# Fitting a nanobody to a viral nucleoside diphosphate kinase

The site on this viral nucleoside diphosphate kinase posed a problem of mixed chemistry. Nonpolar side chains and exposed backbone lay among arginines, lysines and aspartates, so a nanobody had to cover greasy surface while accommodating groups that favor water. All structures and outcomes described here were predicted by a model, and none was tested by experiment.

Target sequence: MNQRTFALVKSGAVSRGSVPRILDIIRAGGLEIVREEAVVPLSLDVAKQLYCGKEDMPYWTILMVSVTGSSGVYAMVLEGPDAVKKWRAMMGASKCDGSPTWRDTIRGRFGGPGEADNAVHGSDSPEAAEREIELFFPCVKH

Starting nanobody: QVQLVESGGGLVQPGRSLRLSCAASGYTIRNKLMAWYRQAPGKQRELVASILGDIWLHYADSVKGRFTISRDNGKNTVYLQMNSLKPEDTAVYYCNVVIGDYWGQGTQVTVSS

Here is the predicted structure of the unmutated complex.
């Protein structure tokens, strides 16, 4: 069953030139990139909508900083079987957990030293994916 | 130190089969995104197949239905079963840890009359 998910390369990884390698990894994992767009910069308003529902979390400011850097973000729609879960498995945990496997996740490989710089975002459910896709890639009127 | 050692290549006639192995050391392959790539002389390296976890398999269109990627976590080894081989499959085949960007030295597969 082909499923769509929203994926984003965050400002830190964009600024380090990591986008081309991350795209290669996505394709090697068997996910198709069906939409893509650089957003330079991502506005605070859109960043707030991306993380809607997380405003009261202690990490809210970290989320806002992670996607609003001047280098912008790289937004994508990925498609493939089980895409929501597959992309999140490839991304890895949001924080370094000290395990030998952390360095073999996209976040571990392409994240920076700061808490806000964990390389990528992915939708946490199919419902979130639909909302996030519409936010960045609104339907053409028909 | 991560090492990937490919084996099982050789010269075979069209229509025959080969099974490639990639033994990993210094790296645990369980649940990782592992891939086989190939490169023919004068051509760009291309993805052949990948495996993530136990259930997510991906194949290039040119090999789909003929090749099978698998892994044995107990032996820390990834396999590529190559059936119905064609001259176009002639290449050096490389095992790859995709995200970590580790590569084996490669094994030659030659399909010729």
């Amino acid at each position: 069953m082909n499923q769509r998910t929203f994926a984003l390369v965050k400002s830190g990884a964009v600024s380090r030139g990591s986008v081309p390698r991350i795209l290669d990894i996505i394709r090697a994992g068997g996910l198709e990139i069906v939409r893509e767009e650089a957003v330079v910069p991502l506005s605070l308003d859109v960043a707030k909508q991306l993380y809607c529902g997380k405003e009261d979390m202690p990490y809210w400011t970290i989320l806002m900083v992670s996607v609003t850097g001047s280098s912008g973000v790289y937004a994508m729609v990925l498609e493939g079987p089980d895409a929501v879960k597959k992309w999140r498995a490839m991304m890895g945990a949001s924080k370094c957990d000290g395990s030998p496997t952390w360095r073999d996740t996209i976040r571990g490989r392409f994240g920076g030293p700061g808490e806000a710089d964990n390389a990528v975002h992915g939708s946490d459910s199919p419902e979130a994916a639909e909302r996030e896709i519409e936010l960045f890639f609104p339907c053409v009127k028909h | 130190q991560v090492q990937l050692v490919e084996s099982g290549g050789g010269l075979v006639q069209p229509g025959r089969s080969l099974r490639l192995s990639c033994a990993a050391s210094g790296y645990t392959i369980r649940n990782k995104l592992m891939a086989w790539y190939r490169q023919a002389p004068g051509k760009q390296r291309e993805l052949v197949a990948s495996i993530l976890g136990d259930i997510w398999l991906h194949y290039a269109d040119s090999v789909k239905g003929r090749f099978t990627i698998s892994r044995d976590n107990g032996k820390n080894t990834v396999y590529l079963q190559m059936n119905s081989l064609k001259p176009e499959d002639t290449a050096v085949y490389y095992c790859n840890v995709v995200i970590g960007d580790y590569w084996g030295q490669g094994t030659q597969v030659t399909v010729s009359s």

Residues are numbered sequentially along each chain, without an antibody numbering scheme. Every mutation was made in the nanobody, and each design was built on and compared with the current lead, initially the starting sequence.

## The CDR3 tip

Serine in place of Ile99, with glutamate in place of Gly100, greatly reduced predicted binding. Ile99 had nestled among target Ile25, Asp104, Thr105, Ile106 and Arg109, while the Gly100 backbone hydrogen-bonded to Arg109. The variant could not be placed reliably. Lost nonpolar packing or an acid near target Asp104 could have been responsible.

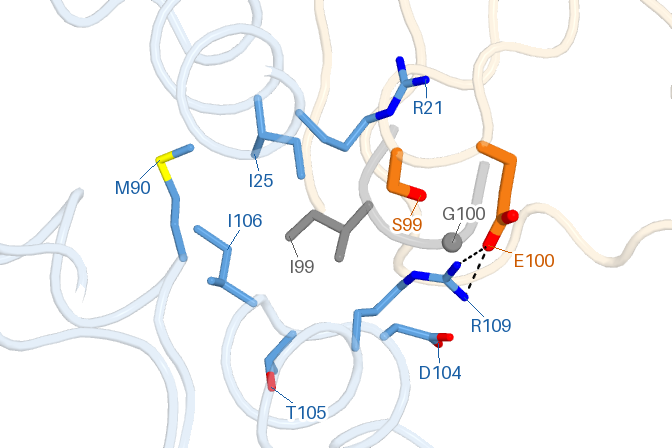
Serine at 99 and glutamate at 100 near target Ile25, Asp104 and Arg109, with old side chains gray, new ones orange and target residues blue. Throughout, dashed lines are the polar contacts of just the one model drawn; some don't hold up in repeat predictions, and the text doesn't count them.

Arginine in place of Gly100 improved predicted binding and gave the new lead. The backbone hydrogen bond to target Arg109 gave way to packing and a salt bridge with target Asp104. That pairing apparently outweighed the like charge of nearby target Arg103.

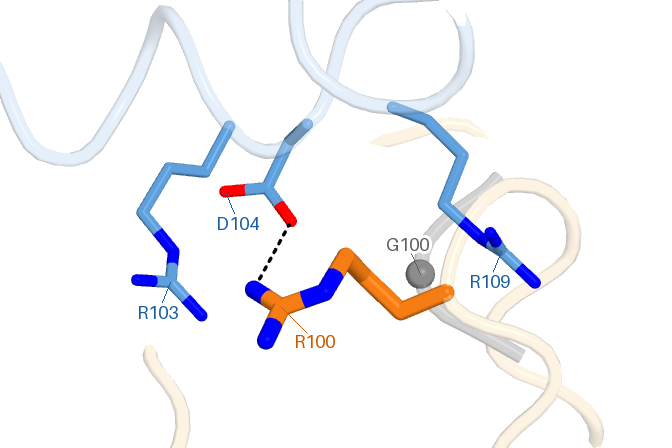
Arginine in place of Gly100, beside target Arg103, Asp104 and Arg109.

## CDR2 and the target helices

With leucine in place of His58, the design ranked far lower. Histidine had rested against target Gly30. Leucine kept that contact and also reached target Ala28, as did binder Leu33, so the contacts did not explain the drop.

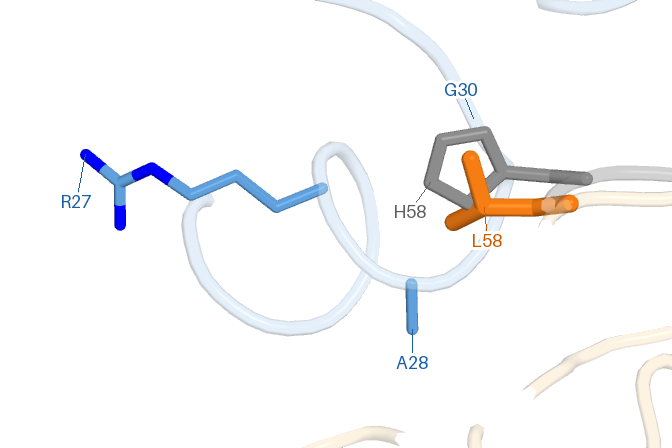
Leucine in place of His58, near target Ala28 and Gly30.

Glycine in place of Leu52 made a much poorer predicted binder. Contact with target Met90 disappeared, and binder Trp56 lost its hydrogen bond to target Asp82 and its packing against Asp82 and Lys85. Leucine probably both covered the methionine and helped position the tryptophan.

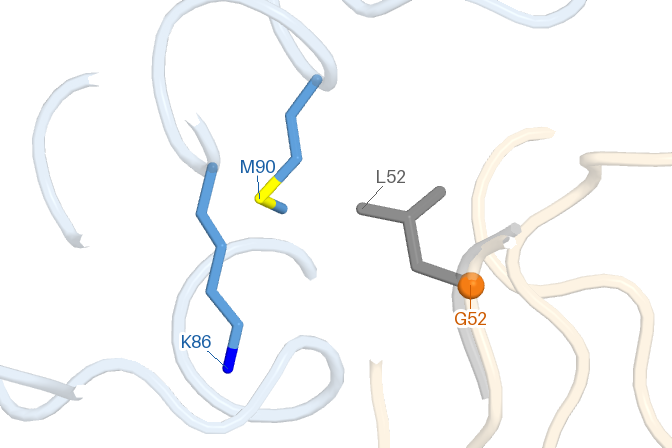
Glycine in place of Leu52, near target Lys86 and Met90.

## CDR3 and the target loop

Tyrosine in place of Arg100 came out behind in the prediction. It hydrogen-bonded to target Asp104 and the Arg103 backbone, and lay against Asp104 and Arg109, but could form no salt bridge. Binder Tyr27 lost its hydrogen bond to Asp104, and binder Ile99 traded Ile25 packing and a backbone bond to Arg109 for contact with target Ile106. The ring's gains seemed to come at its neighbors' expense.

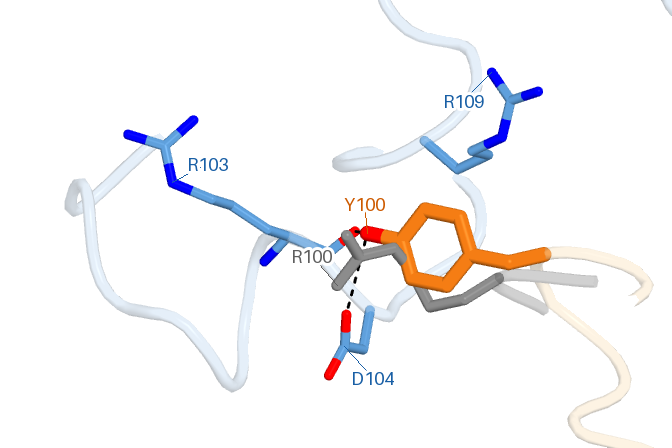
Tyrosine in place of Arg100, beside target Arg103, Asp104 and Arg109.

Lysine in place of Arg100 ranked lower. It still touched target Asp104 but formed no salt bridge, despite its positive charge. Arginine's longer reach and broad guanidinium group may have suited this loop better, and Arg100 stayed.

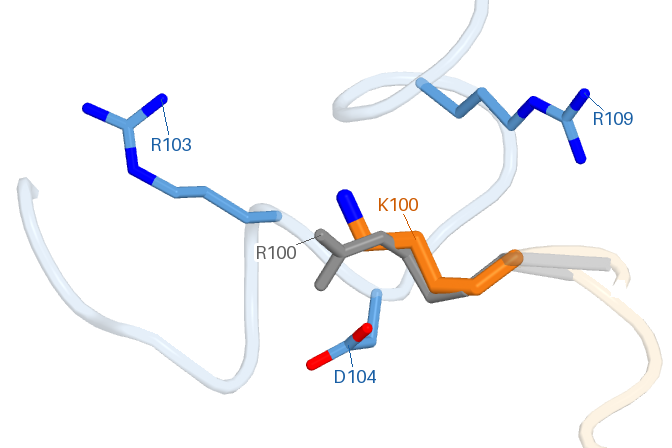
Lysine in place of Arg100, beside target Arg103, Asp104 and Arg109.

## Along the helix bearing target Arg21

Asparagine in place of Val98 sharply reduced predicted binding. The backbone hydrogen bond to target Arg21 and the packing against Ile25 and Ala28 survived, but a polar amide now faced those nonpolar residues, probably shedding water without compensation. Among other shifts, binder Arg100 stopped packing against target Asp104 and approached the like charge of Arg109.

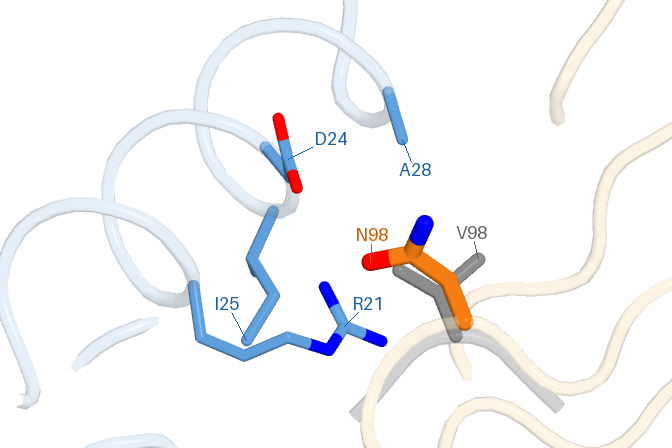
Asparagine in place of Val98, near target Arg21, Ile25 and Ala28.

A design with lysine in place of Leu33 and asparagine in place of Val98 fell far behind in the prediction. Leu33 had touched target Gly29, near the surface covered by Val98, and no dependable binding arrangement emerged after both turned polar. Since the asparagine was already damaging alone, lysine's share remained unknown.

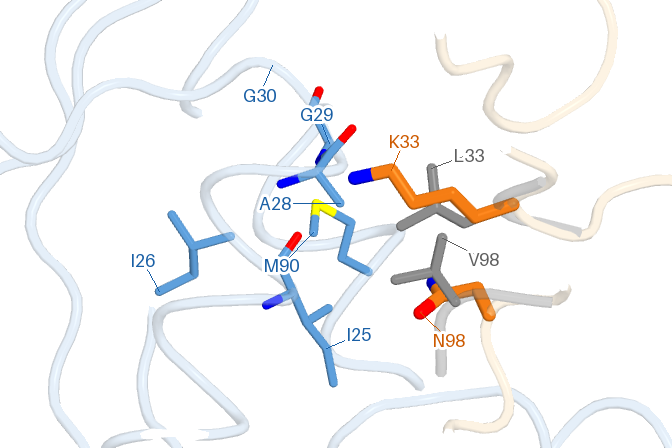
Lysine at 33 and asparagine at 98, overlaid on the earlier design's pose near target Ile25, Ala28 and Gly29.

Serine in place of Thr28, together with asparagine in place of Asp101, ranked higher, and both were carried forward. Neither residue at binder position 28 touched the target consistently. At 101, a salt bridge with target Arg21 became simple packing, while binder Ile99 lost its backbone bond to target Arg109. These contacts offered no clear reason for the gain, and neither mutation could be credited alone.

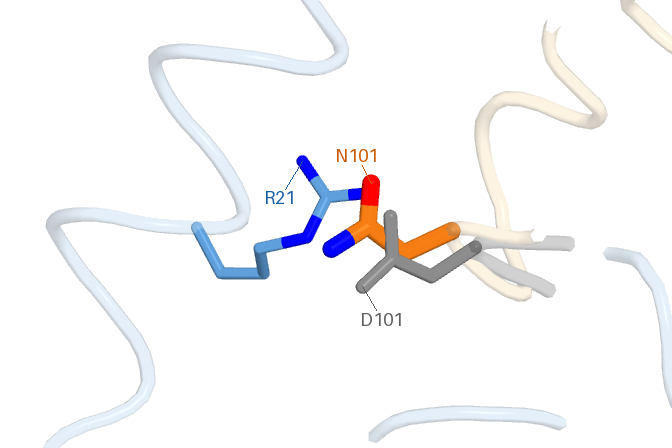
Asparagine in place of Asp101, beside target Arg21.

## The packing surfaces of CDR2 and CDR3

Glutamate in place of Trp56 and tyrosine in place of Ile99 gave a far poorer predicted binder, whose position on the target was uncertain. Trp56 had hydrogen-bonded to target Asp82 and covered Lys85, Lys86 and Ala89. Glutamate might complement the lysines, but it lacked the broad ring, and tyrosine may have crowded Ile99's place between target Ile25 and Thr105.

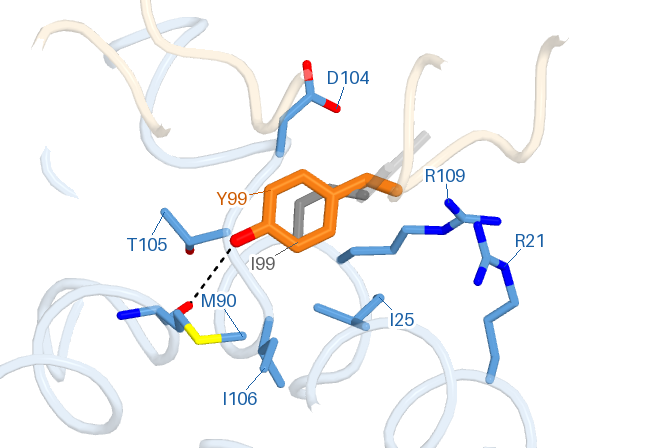
Tyrosine in place of Ile99, among target Ile25, Asp104, Thr105 and Arg109.

Tyrosine in place of His58 ranked much lower. Contact with target Gly30 persisted, but binder Trp56 lost its hydrogen bond to target Asp82, and binder Arg100 its packing against target Asp104. With both leucine and tyrosine disfavored, histidine's compact, polar ring may have mattered.

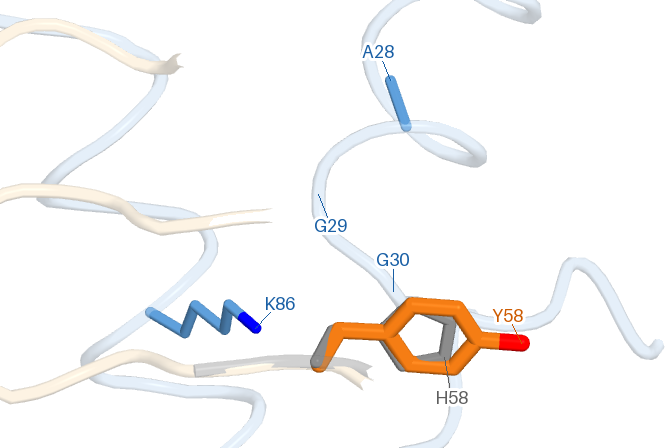
Tyrosine in place of His58, near target Ala28, Gly30 and Lys86.

With leucine in place of Val98 and methionine in place of Ile99, predicted binding was strongly reduced. Leucine kept valine's contacts, while methionine added target Ile106 and exchanged packing against Arg109 for a backbone hydrogen bond. Binder His58 and Arg100 gained contacts, but Leu33 left target Gly29 and Trp56 lost its bond to target Asp82. Nonpolar character alone seemed insufficient, perhaps because the original β-branched shapes seated the nanobody better.

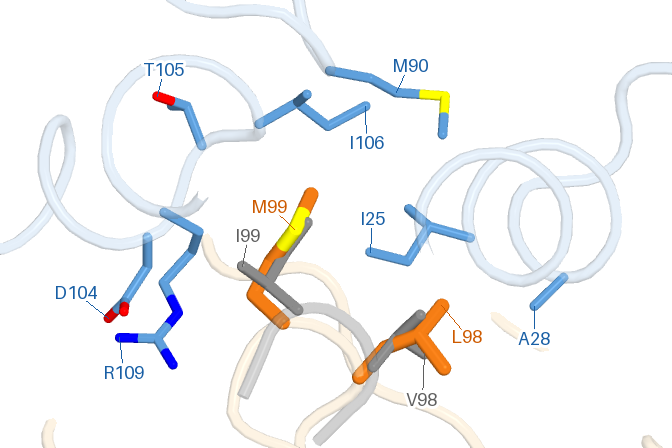
Leucine at 98 and methionine at 99, near target Ile25, Ala28, Ile106 and Arg109.

## Around target Asp104

Asparagine in place of both Tyr27 and Arg100 came out behind in the prediction. Tyrosine's hydrogen bond and arginine's salt bridge to target Asp104 vanished, along with their packing against it. Binder Asn27 found no lasting partner, and Asn100 only hydrogen-bonded to the target Arg103 backbone. Both were probably too short to engage the aspartate.

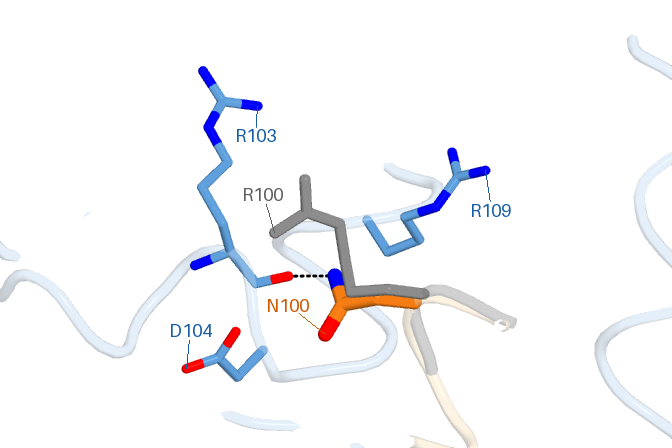
Asparagine in place of Arg100, beside target Arg103, Asp104 and Arg109.

Leucine in place of Tyr27 reduced predicted binding. It had no hydroxyl to offer target Asp104 and did not preserve the ring's packing either. This single mutation suggested that tyrosine contributed independently of any change at position 100.

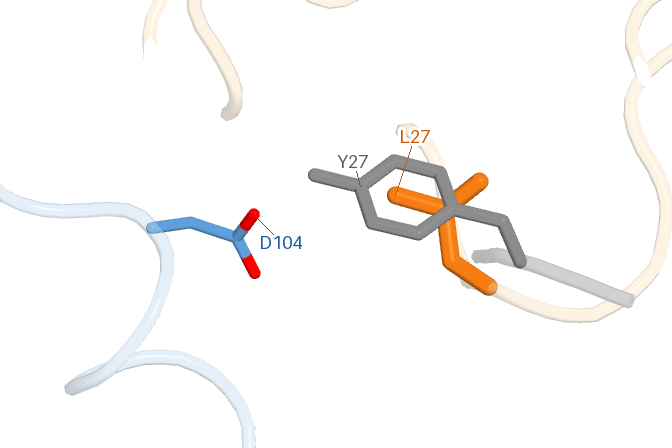
Leucine in place of Tyr27, near target Asp104.

## Facing target Ala28 and Arg21

Arginine in place of Ser50, with methionine in place of Asn101, ranked far below the current lead. Ser50 had hydrogen-bonded to the target Ala28 backbone, and Asn101 had leaned against target Arg21. The model found no convincing complex for the variant. Arginine may have been too bulky for serine's space, though methionine could also have contributed.

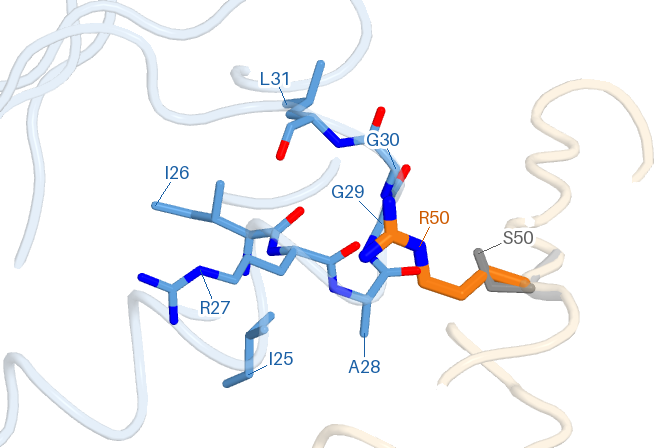
Arginine in place of Ser50, overlaid on the earlier design's pose near target Arg27, Ala28 and Gly29.

## CDR1 and the target loop

Proline in place of Arg30 and leucine in place of Lys32 made a better predicted binder, which became the lead. Arg30 had made no stable contact, and proline only grazed target Thr101. Leucine gave up lysine's salt bridge to target Asp104 but packed against both Asp104 and Thr101. Binder Arg100 left Asp104 to hydrogen-bond with the target Arg103 backbone and lie against Arg109, while binder Leu52 reached target Ala89. Better packing or a stiffer CDR1 could have offset the lost salt bridges, but the two mutations were not separated.

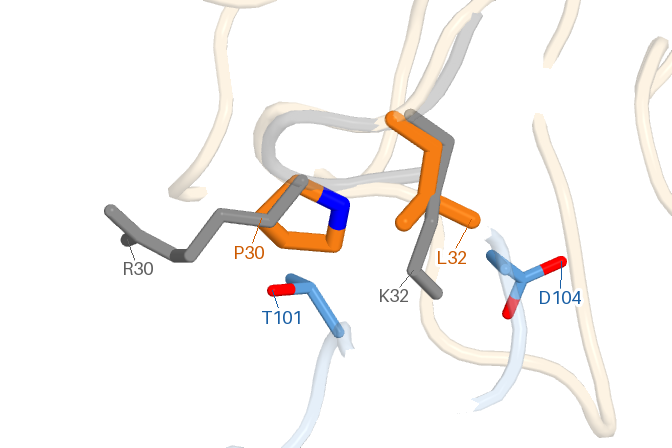
Proline at 30 and leucine at 32, near target Thr101 and Asp104.

## The whole interface

That design was the best overall, ranking far above the start with a confidently predicted interface. It carried Ser28, Pro30, Leu32, Arg100 and Asn101.

Final nanobody: QVQLVESGGGLVQPGRSLRLSCAASGYSIPNLLMAWYRQAPGKQRELVASILGDIWLHYADSVKGRFTISRDNGKNTVYLQMNSLKPEDTAVYYCNVVIRNYWGQGTQVTVSS

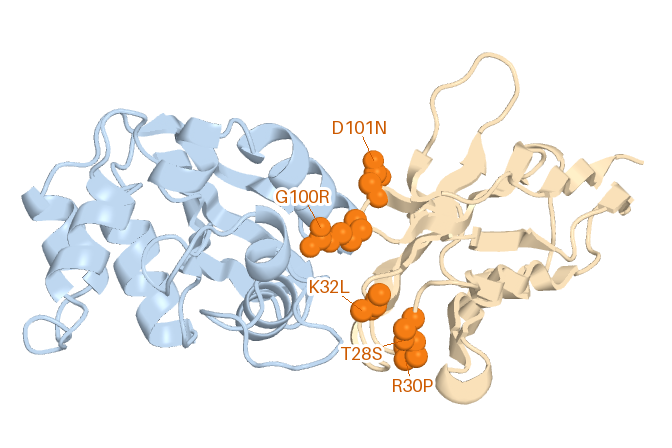
The final complex, with the target pale blue, the binder pale orange and side chains that differ from the start as orange spheres.

The predictions favored a binder with closely fitted nonpolar side chains: β-branched Val98 and Ile99 over target Ile25, and Leu52 against target Met90. His58 was preferred beside target Gly30. The broad Trp56 ring and small, hydrogen-bonding Ser50 also stayed, although each was changed only alongside another mutation.

At the target loop, the predictions favored binder Tyr27 for its ring and hydroxyl, and arginine at 100 over glycine, lysine or tyrosine. Pro30 with Leu32, and Ser28 with Asn101, were supported only as pairs. The changes to avoid were polar or reshaped side chains across 98 and 99, removal of the side chain at 52, and leucine or tyrosine at 58. Extra contacts and salt bridges were not, by themselves, reliable signs of better predicted binding.